The target, RQC P-site tRNA stabilizing factor from Helicobacter: MRVDKFINTANIVKKRSLAQDMCESGVVFVNGSVVKSSRNVKIGDVIELKYLNGTKRYRVLEIPILKSIPKSQSQRYAIEI

The starting binder, a 122-residue nanobody: QVQLQESGGGLVQPGGSLRLSCAASGYPISNAYMNWVRQAPGEGREWVSGIFPGNGATYYADSVKGRFTIARDNVKNTLYLLMDSLKSDDTAVYYCARIDVDYESGTLRKYWGQGTQVTVSS

Computed backbone of the complex, before any changes:
């Protein structure tokens, strides 16, 4: 699954368009490297999002099959570390 | 008010070097995520490099790693891009950019300069 879709589907980033813009702006990192929106993520990957007030880090736990998931299920797919 | 003014572009031969400058006003650039973004003719904008606030960690697109160096001068409030081993594919308008991502509001804001043209011709 593309990183832009994953962070949106797992409810880390509210809009898919914002997730894409973040990737294209060099603020999305996978395993310590800046990535384009098309980068595929794997179980065990560490995603970093560089915000104004700090970095938020997430571990990928599961790749969603559904195109959307309830917010209550977000922790099944990614956990903040 | 955030204002960014790029300079230092020009015509250069393949394999040549060039230094771009970006004078910033309205805020200390050490407090912001400062970037270089380029746009080749007929293409979308491509992120080139960034330097993070505070510790000054630097990051590069794969297409420029080992050839370009981003730097900042906090006294002059100026961002630099040192470009070495230039190729024709590096021909573009280069923009200095501040990129702000706010977690609480879920917004991304970009502040751009006017751009400076770099032309690499054989």
């Amino acid at each position: 699954m593309r990183v832009d879709k994953f962070i949106n589907t797992a409810n880390i980033v509210k809009k898919r368009s914002l997730a894409q813009d973040m990737c294209e702006s060099g603020v999305v990192f996978v395993n310590g490297s800046v990535v384009k929106s098309s980068r595929n993520v794997k179980i065990g990957d560490v995603i970093e999002l560089k915000y104004l007030n700090g970095t938020k880090r997430y571990r990928v736990l599961e790749i969603p099959i559904l195109k959307s998931i309830p917010k209550s299920q977000s922790q099944r797919y990614a956990i903040e570390i | 008010q955030v204002q960014l003014q790029e300079s230092g572009g020009g015509l250069v031969q393949p394999g040549g070097s060039l230094r771009l400058s970006c004078a910033a006003s309205g805020y200390p650039i050490s407090n912001a995520y400062m970037n270089w973004v380029r746009q080749a003719p007929g293409e979308g904008r491509e992120w080139v490099s960034g330097i993070f606030p505070g510790n000054g960690a630097t990051y590069y697109a794969d297409s420029v790693k080992g050839r370009f160096t981003i730097a900042r001068d906090n006294v002059k409030n100026t961002l630099y891009l040192l470009m070495d081993s230039l190729k024709s594919d590096d021909t573009a308008v280069y923009y200095c950019a501040r990129i702000d991502v706010d977690y609480e509001s879920g917004t991304l804001r970009k502040y751009w300069g006017q751009g400076t043209q770099v032309t690499v011709s054989s």

The site spanned a target helix carrying Leu18, Asp21, Met22 and Ser25, the following loop at Gly26 and Val27, and strand residues including Phe29, Lys50, Tyr51 and Lys56. The nanobody's CDR3 loop covered the helix and reached across to the target's Tyr51 and Leu52. Binder residues Tyr33 and Trp47 sat against the Gly26 loop, while Phe52 and Tyr59 in CDR2 met the target's Phe29. Numbering is sequential along each chain and follows no antibody scheme.

All structures and binding effects described here were computed, and none were measured. Each variant was built on the best design so far, called the working design, and compared with it.

## Variant 1: CDR1 and CDR2

The paired Asn31→Ser and Gly54→Ser change was predicted to be neutral for binding. Neither position made lasting contact with the target before or after, so the small polar serines probably had nothing to engage. The starting sequence remained the working design.

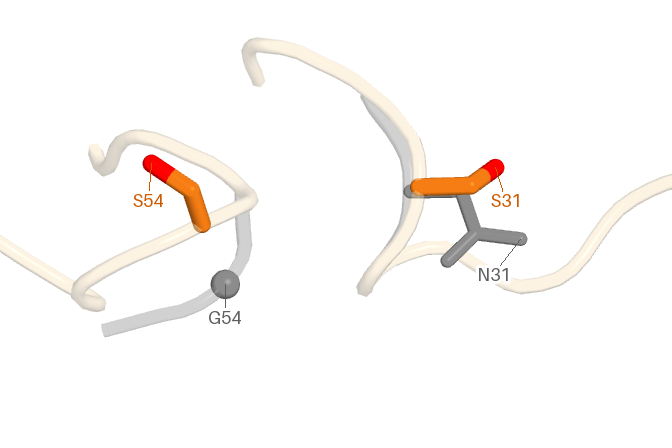
Asn31→Ser and Gly54→Ser, with old side chains in gray and new ones in orange; target residues, blue in the close-ups, are too distant to appear here. In every panel, a dashed line is a polar contact in that particular model; only those that persist from model to model count as bonds in the text.

## Variant 2: Position 33

In this binder, Tyr33→Trp did not appreciably alter modelled binding and was set aside. The CDR1 tyrosine had rested on the target's Gly26 and Val27 and hydrogen-bonded to the Gly26 backbone. Tryptophan kept only the Val27 contact, and the binder's Lys110 lost its hydrogen bond to target Ser25. The contacts do not explain why these losses cost so little.

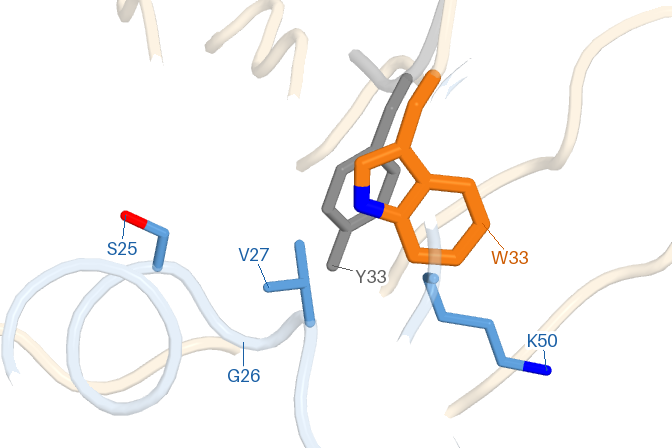
Tyr33→Trp beside target Ser25, Gly26, Val27 and Lys50.

## Variant 3: Positions 103 and 108

The Tyr103→Leu and Leu108→Trp mutations compromised predicted affinity. In CDR3, Tyr103 had lain against the target's Tyr51 and Lys56, and Leu108 against Leu18, Asp21 and Met22 on the helix. The variant could not be placed reliably on the target, leaving its new contacts unknown.

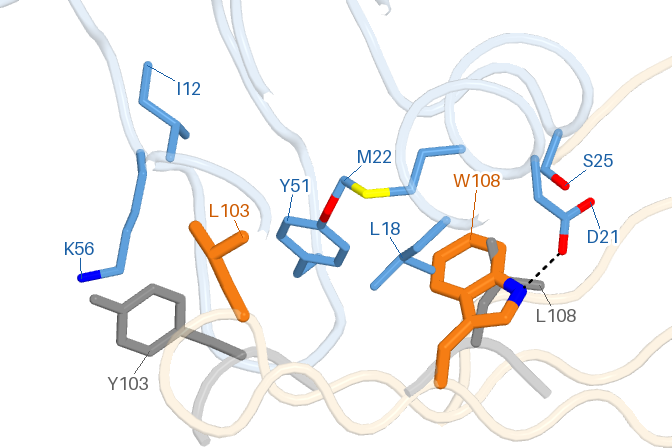
Leu108→Trp and Tyr103→Leu, with target residues including Leu18, Met22, Tyr51 and Lys56.

## Variant 4: Positions 52 and 99

Predicted affinity for the Phe52→Met, Ile99→Ser variant went down. Methionine kept the phenylalanine's contact with target Lys50 but lost Phe29. In CDR3, isoleucine had leaned on target Ser25, whereas serine only grazed Ser25 and Val27. The binder's Leu108 also slipped off Leu18 and Met22, so thinner hydrophobic packing is a plausible cause.

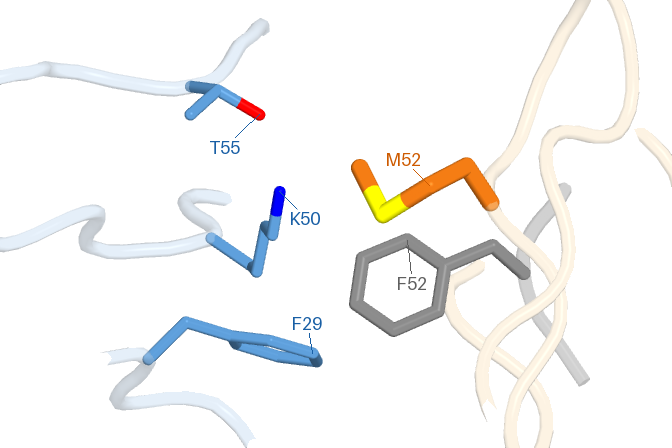
Phe52→Met near target Phe29, Lys50 and Thr55.

## Variant 5: Positions 102 and 106

With Asp102→Ser and Gly106→Arg, computed affinity improved, and this became the working design. Position 102 brushed target Tyr51 either way. Gly106 had skimmed Leu18, and arginine now put a positive charge near the target's Lys14, normally an unfavorable pairing. The binder's Tyr33 gained a hydrogen bond to the Ser25 backbone, while Lys110 lost its bond to that residue. These mixed changes offer no clear reason for the gain.

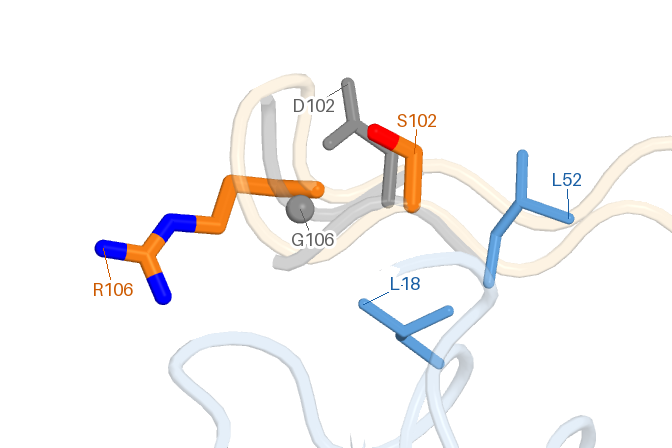
Gly106→Arg and Asp102→Ser with target Leu18 and Leu52.

## Variant 6: Position 106

Once the binder acquired Arg106→Gln, the complex was predicted to be more stable. Glutamine hydrogen-bonded to the backbone of target Lys14 and nestled against Lys14 and Leu18. Its neutral amide probably relieved charge repulsion while giving the target's backbone a partner. Gln106 was carried forward.

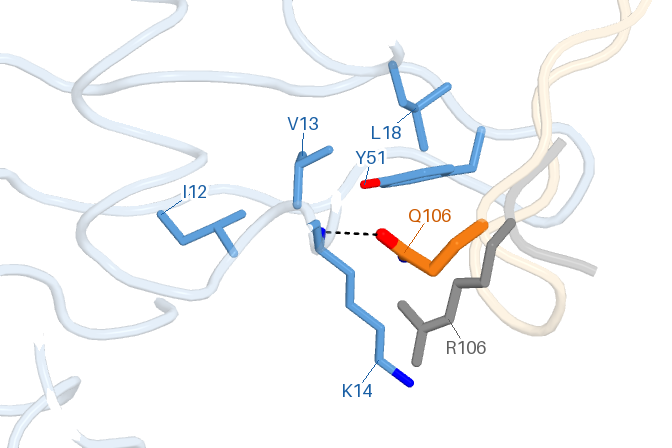
Arg106→Gln among target Ile12, Val13, Lys14, Leu18 and Tyr51.

## Variant 7: Position 31

The Asn31→Glu change was neutral for predicted binding and was not kept. Neither side chain settled against the target, so the new negative charge in CDR1 had no steady partner there.

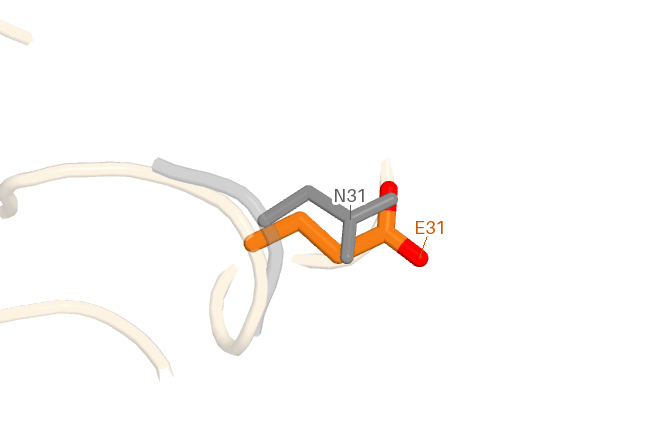
Asn31→Glu, with no target residue near enough to draw.

## Variant 8: Aromatics in CDR3

The Ser102→Phe, Tyr103→Trp and Gln106→Trp mutations weakened computed affinity, despite added contacts. Phe102 reached target Leu52, Trp103 kept Tyr51 and Lys56, and Trp106 spread over Ile12, Val13, Lys14 and Leu18. A salt bridge between binder Lys110 and target Asp21, which had lapsed since the start, also returned. Losing glutamine's backbone hydrogen bond may have outweighed all this, though no single mutation can be blamed.

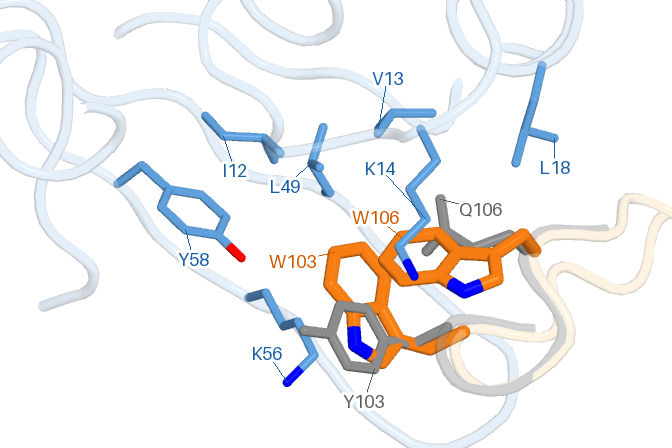
Gln106→Trp and Tyr103→Trp, with target residues including Ile12, Lys14, Leu18 and Lys56.

## Variant 9: Positions 101, 103 and 108

Predicted affinity for the Val101→Ile, Tyr103→Trp, Leu108→Phe variant fell. Like valine, Ile101 touched the target's Met22, Val27 and Tyr51 and bonded backbone to backbone with Leu52. Trp103 also kept its predecessor's partners. Phe108 held Asp21 and traded Met22 for Leu18 and Ser25, while binder Pro53 gained contact with Leu52. The contacts reveal no obvious defect, although the larger side chains may have fitted less comfortably.

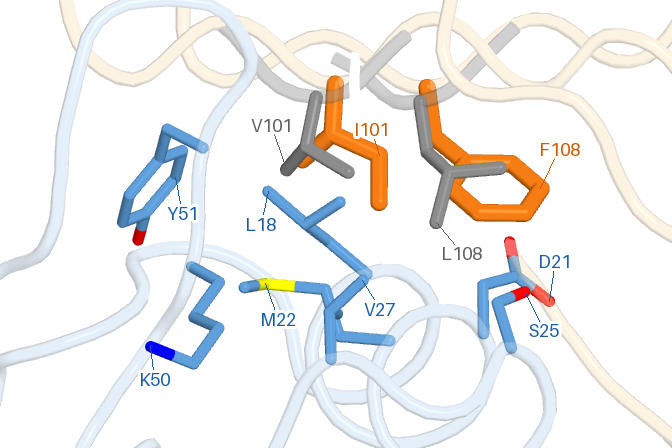
Val101→Ile and Leu108→Phe, with target residues including Leu18, Met22, Val27 and Tyr51.

## Variant 10: A ring at 106

With Gln106→Tyr, modelled affinity dropped far below that of the working design. Tyrosine still lay against target Lys14 but lost both the backbone hydrogen bond and the Leu18 contact. Renewed packing of binder Phe52 on Phe29 did not compensate. The rigid ring probably could not put its hydroxyl where the flexible glutamine had put its amide.

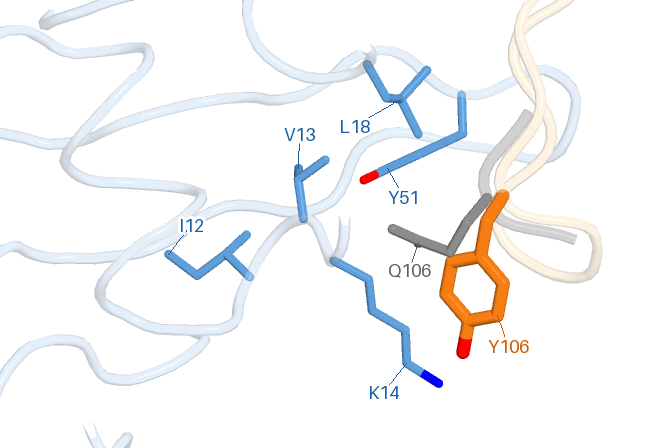
Gln106→Tyr among target Ile12, Val13, Lys14, Leu18 and Tyr51.

## Variant 11: Charges in CDR3

When the binder acquired Asp100→Tyr, Tyr103→Arg and Thr107→Arg, the complex was expected to be far less stable. The original residues had contacted target Leu52, Tyr51 and Lys56, with Thr107 just brushing Leu18. No dependable binding geometry emerged for the variant. Extra positive charge may be unwelcome at a site bearing Lys14 and Lys56.

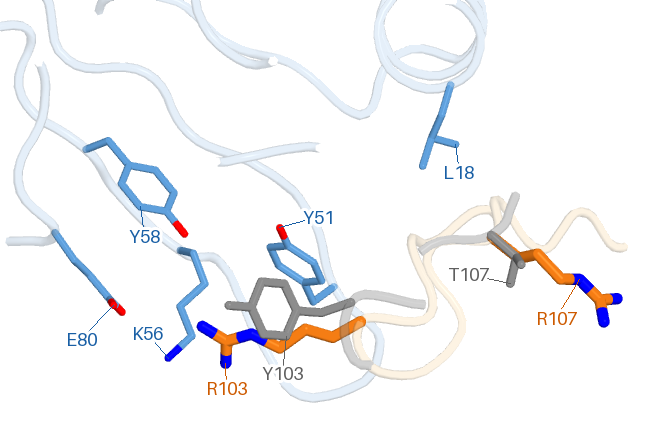
Tyr103→Arg and Thr107→Arg, with target residues including Leu18, Tyr51 and Lys56.

## Variant 12: Leucines at 29 and 106

The Ile29→Leu and Gln106→Leu change badly hurt predicted binding. Position 29 in CDR1 had no steady target contact in either form. Leu106, whose side chain cannot hydrogen-bond, only grazed the target's Lys14 and Leu18. Given the tyrosine result, losing glutamine is the likelier cause.

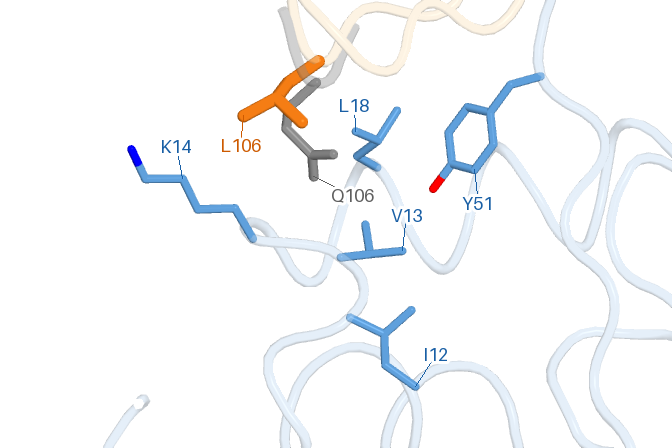
Gln106→Leu among target Ile12, Val13, Lys14, Leu18 and Tyr51.

## Variant 13: Across the CDRs

In this binder, Asn35→Trp, Phe52→Trp and Lys110→His sharply reduced computed binding. Trp52 added target Phe29 to the existing Lys50 contact, and His110 hydrogen-bonded to Ser25, but Trp35 only skimmed Ser25, Gly26 and Val27. Meanwhile, binder Tyr33 lost its Gly26 hydrogen bond and Val27 packing, and Trp47 came off Ser25. The added bulk may have dislodged these neighbors.

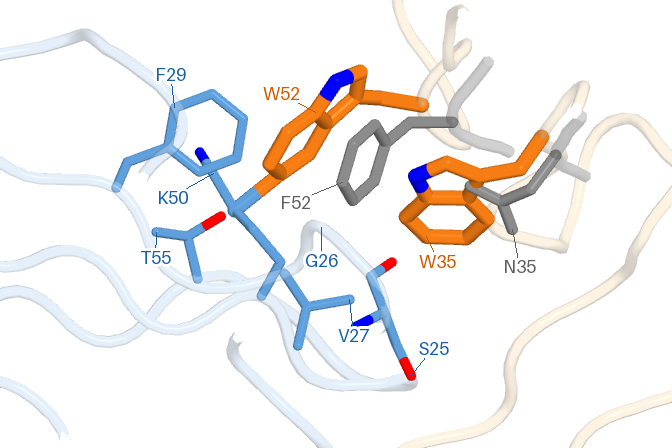
Phe52→Trp and Asn35→Trp, with target residues including Ser25, Gly26, Phe29 and Lys50.

## Variant 14: Positions 103, 107 and 108

With Tyr103→Glu, Thr107→Ser and Leu108→Ile, predicted affinity improved, and all three entered the working design. Glu103 preserved the packing on target Tyr51 and Lys56 and added a salt bridge to that lysine. Ser107, like threonine, hardly reached Leu18. Ile108 kept Asp21 and Met22 and recovered Leu18, a contact that leucine had lost by this stage. The binder's Lys110 also regained its salt bridge to Asp21. Charge pairing, helix packing or both could have contributed.

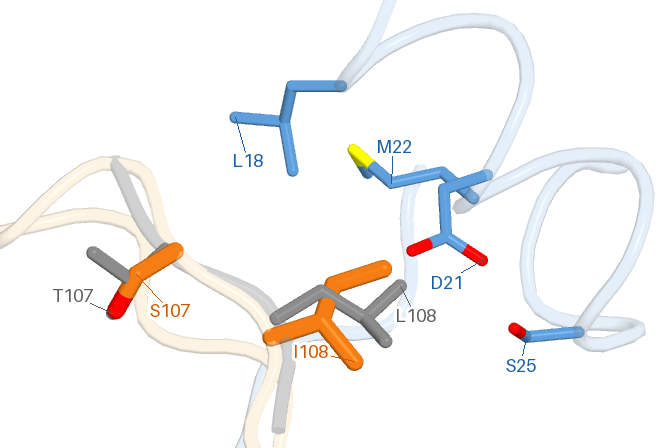
Leu108→Ile and Thr107→Ser against target Leu18, Asp21, Met22 and Ser25.

## Variant 15: Position 110

The Lys110→Phe mutation spared modelled affinity but was not adopted. Phenylalanine gave up the salt bridge to target Asp21 and made only glancing contact with Ser25. That bridge therefore seemed dispensable, as charge pairs often are when water competes for them.

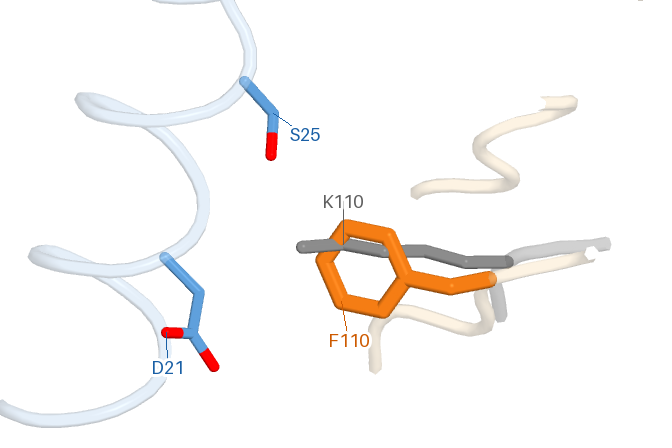
Lys110→Phe near target Asp21 and Ser25.

## Variant 16: Positions 55, 103 and 107

Predicted affinity for the Asn55→Asp, Glu103→Tyr, Ser107→Thr variant stayed about the same, so the working design stood. Tyrosine kept the packing on target Tyr51 and Lys56 without the salt bridge, position 107 still brushed Leu18, and position 55 stayed out of contact. Undoing two of variant 14's mutations at little cost points to Ile108 as the source of that gain, although the added Asp55 prevents a clean comparison.

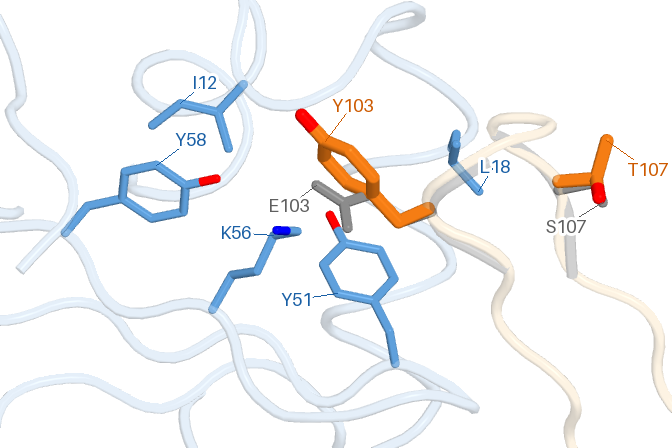
Glu103→Tyr and Ser107→Thr, with target residues including Leu18, Tyr51 and Lys56.

## Variant 17: Positions 102, 103 and 110

Once the binder acquired Ser102→Glu, Glu103→Pro and Lys110→Ser, the modelled complex was far less stable. Glu102 only grazed target Tyr51 and Leu52, Pro103 kept Tyr51 but exchanged Lys56 for Asn53, and the salt bridges to Lys56 and Asp21 vanished. Binder Gln106 came off Leu18, and Tyr33 lost its Ser25 hydrogen bond while gaining packing on Gly26. Each bridge had seemed expendable separately, so their joint loss, or proline's constraint on the loop, may have mattered.

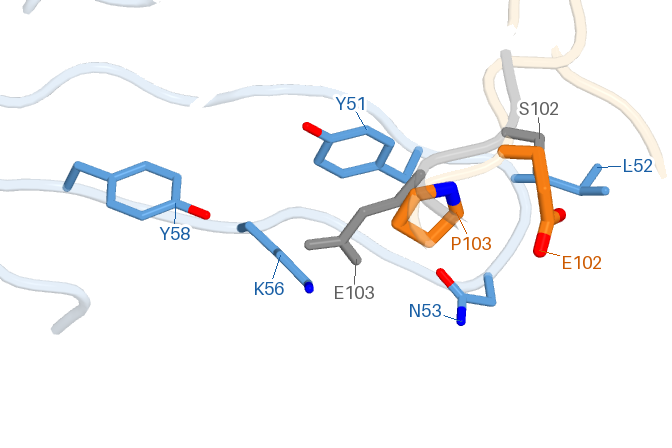
Glu103→Pro and Ser102→Glu, with target residues including Tyr51, Leu52, Asn53 and Lys56.

## Variant 18: Positions 31 and 35

The Asn31→Glu and Asn35→Thr change helped predicted binding, and both mutations were kept. Neither new residue contacted the target steadily, though Asn35 had brushed Ser25. Instead, the binder's framework Trp47 gained a hydrogen bond to the Ser25 backbone, and Phe52 reached Val27. Since Glu31 alone had been neutral in an earlier background, Thr35 is the likelier contributor, perhaps by letting its aromatic neighbors settle closer.

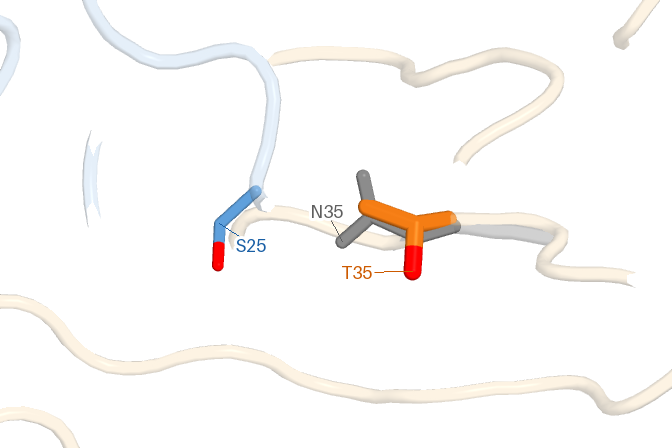
Asn35→Thr near target Ser25.

## Variant 19: Position 58

In this binder, Thr58→Ala left computed binding essentially unaltered. This CDR2 position had no lasting target contact with either side chain, and the mutation was not carried forward.

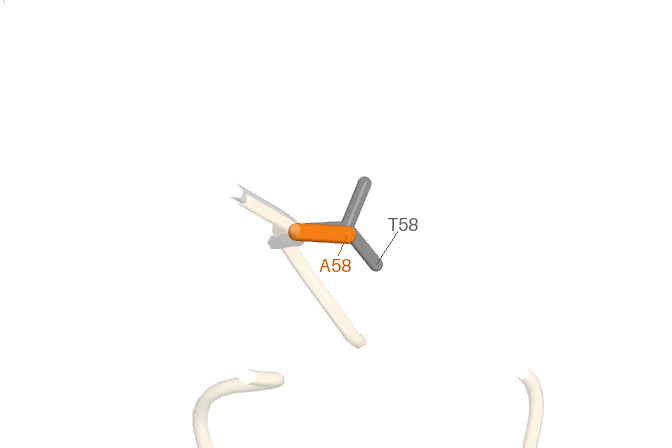
Thr58→Ala, with no target residue near enough to draw.

## The final design

The best design was variant 18: QVQLQESGGGLVQPGGSLRLSCAASGYPISEAYMTWVRQAPGEGREWVSGIFPGNGATYYADSVKGRFTIARDNVKNTLYLLMDSLKSDDTAVYYCARIDVSEESQSIRKYWGQGTQVTVSS

It carried Asn31→Glu, Asn35→Thr, Asp102→Ser, Tyr103→Glu, Gly106→Gln, Thr107→Ser and Leu108→Ile. Its predicted binding was far better than the starting nanobody's, and its interface was modelled with confidence.

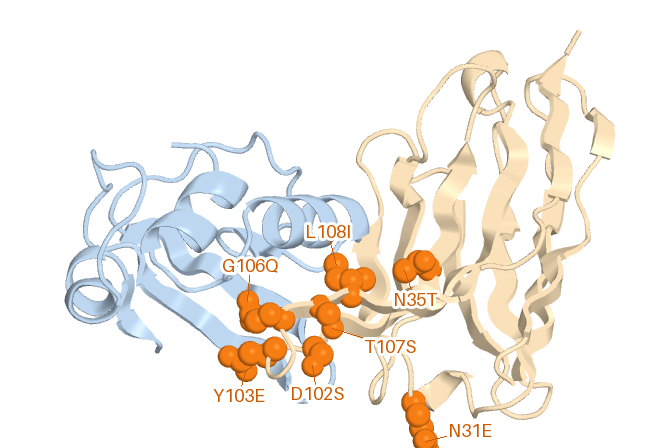
The whole final complex, with the target in pale blue, the binder in pale orange and side chains that differ from the start as orange spheres.

## What this target wants

The predictions favored a binder that offered hydrogen bonds to the target's backbone. The clearest case was Gln106 at target Lys14, where arginine, tyrosine and the variants carrying leucine or tryptophan all fared worse. Binder Tyr33 likewise bonded to Ser25 and Gly26, Trp47 to Ser25, and Val101 to Leu52, although tryptophan was tolerated at 33.

Around those bonds, the favored binder set aromatic Phe52 and Tyr59 against target Phe29, and the modest aliphatic side chains of Ile99, Val101 and Ile108 along the helix. Position 103 accepted glutamate or tyrosine against Tyr51 and Lys56, a small residue appeared to suit position 35, and neither salt bridge looked essential alone.

The predictions argued most directly against replacing Gln106. With less certainty, because the mutations came in groups, they also disfavored bulky rings at 35 or 108, proline at 103, arginines at 103 and 107, and stripping away the packing at 52 and 99.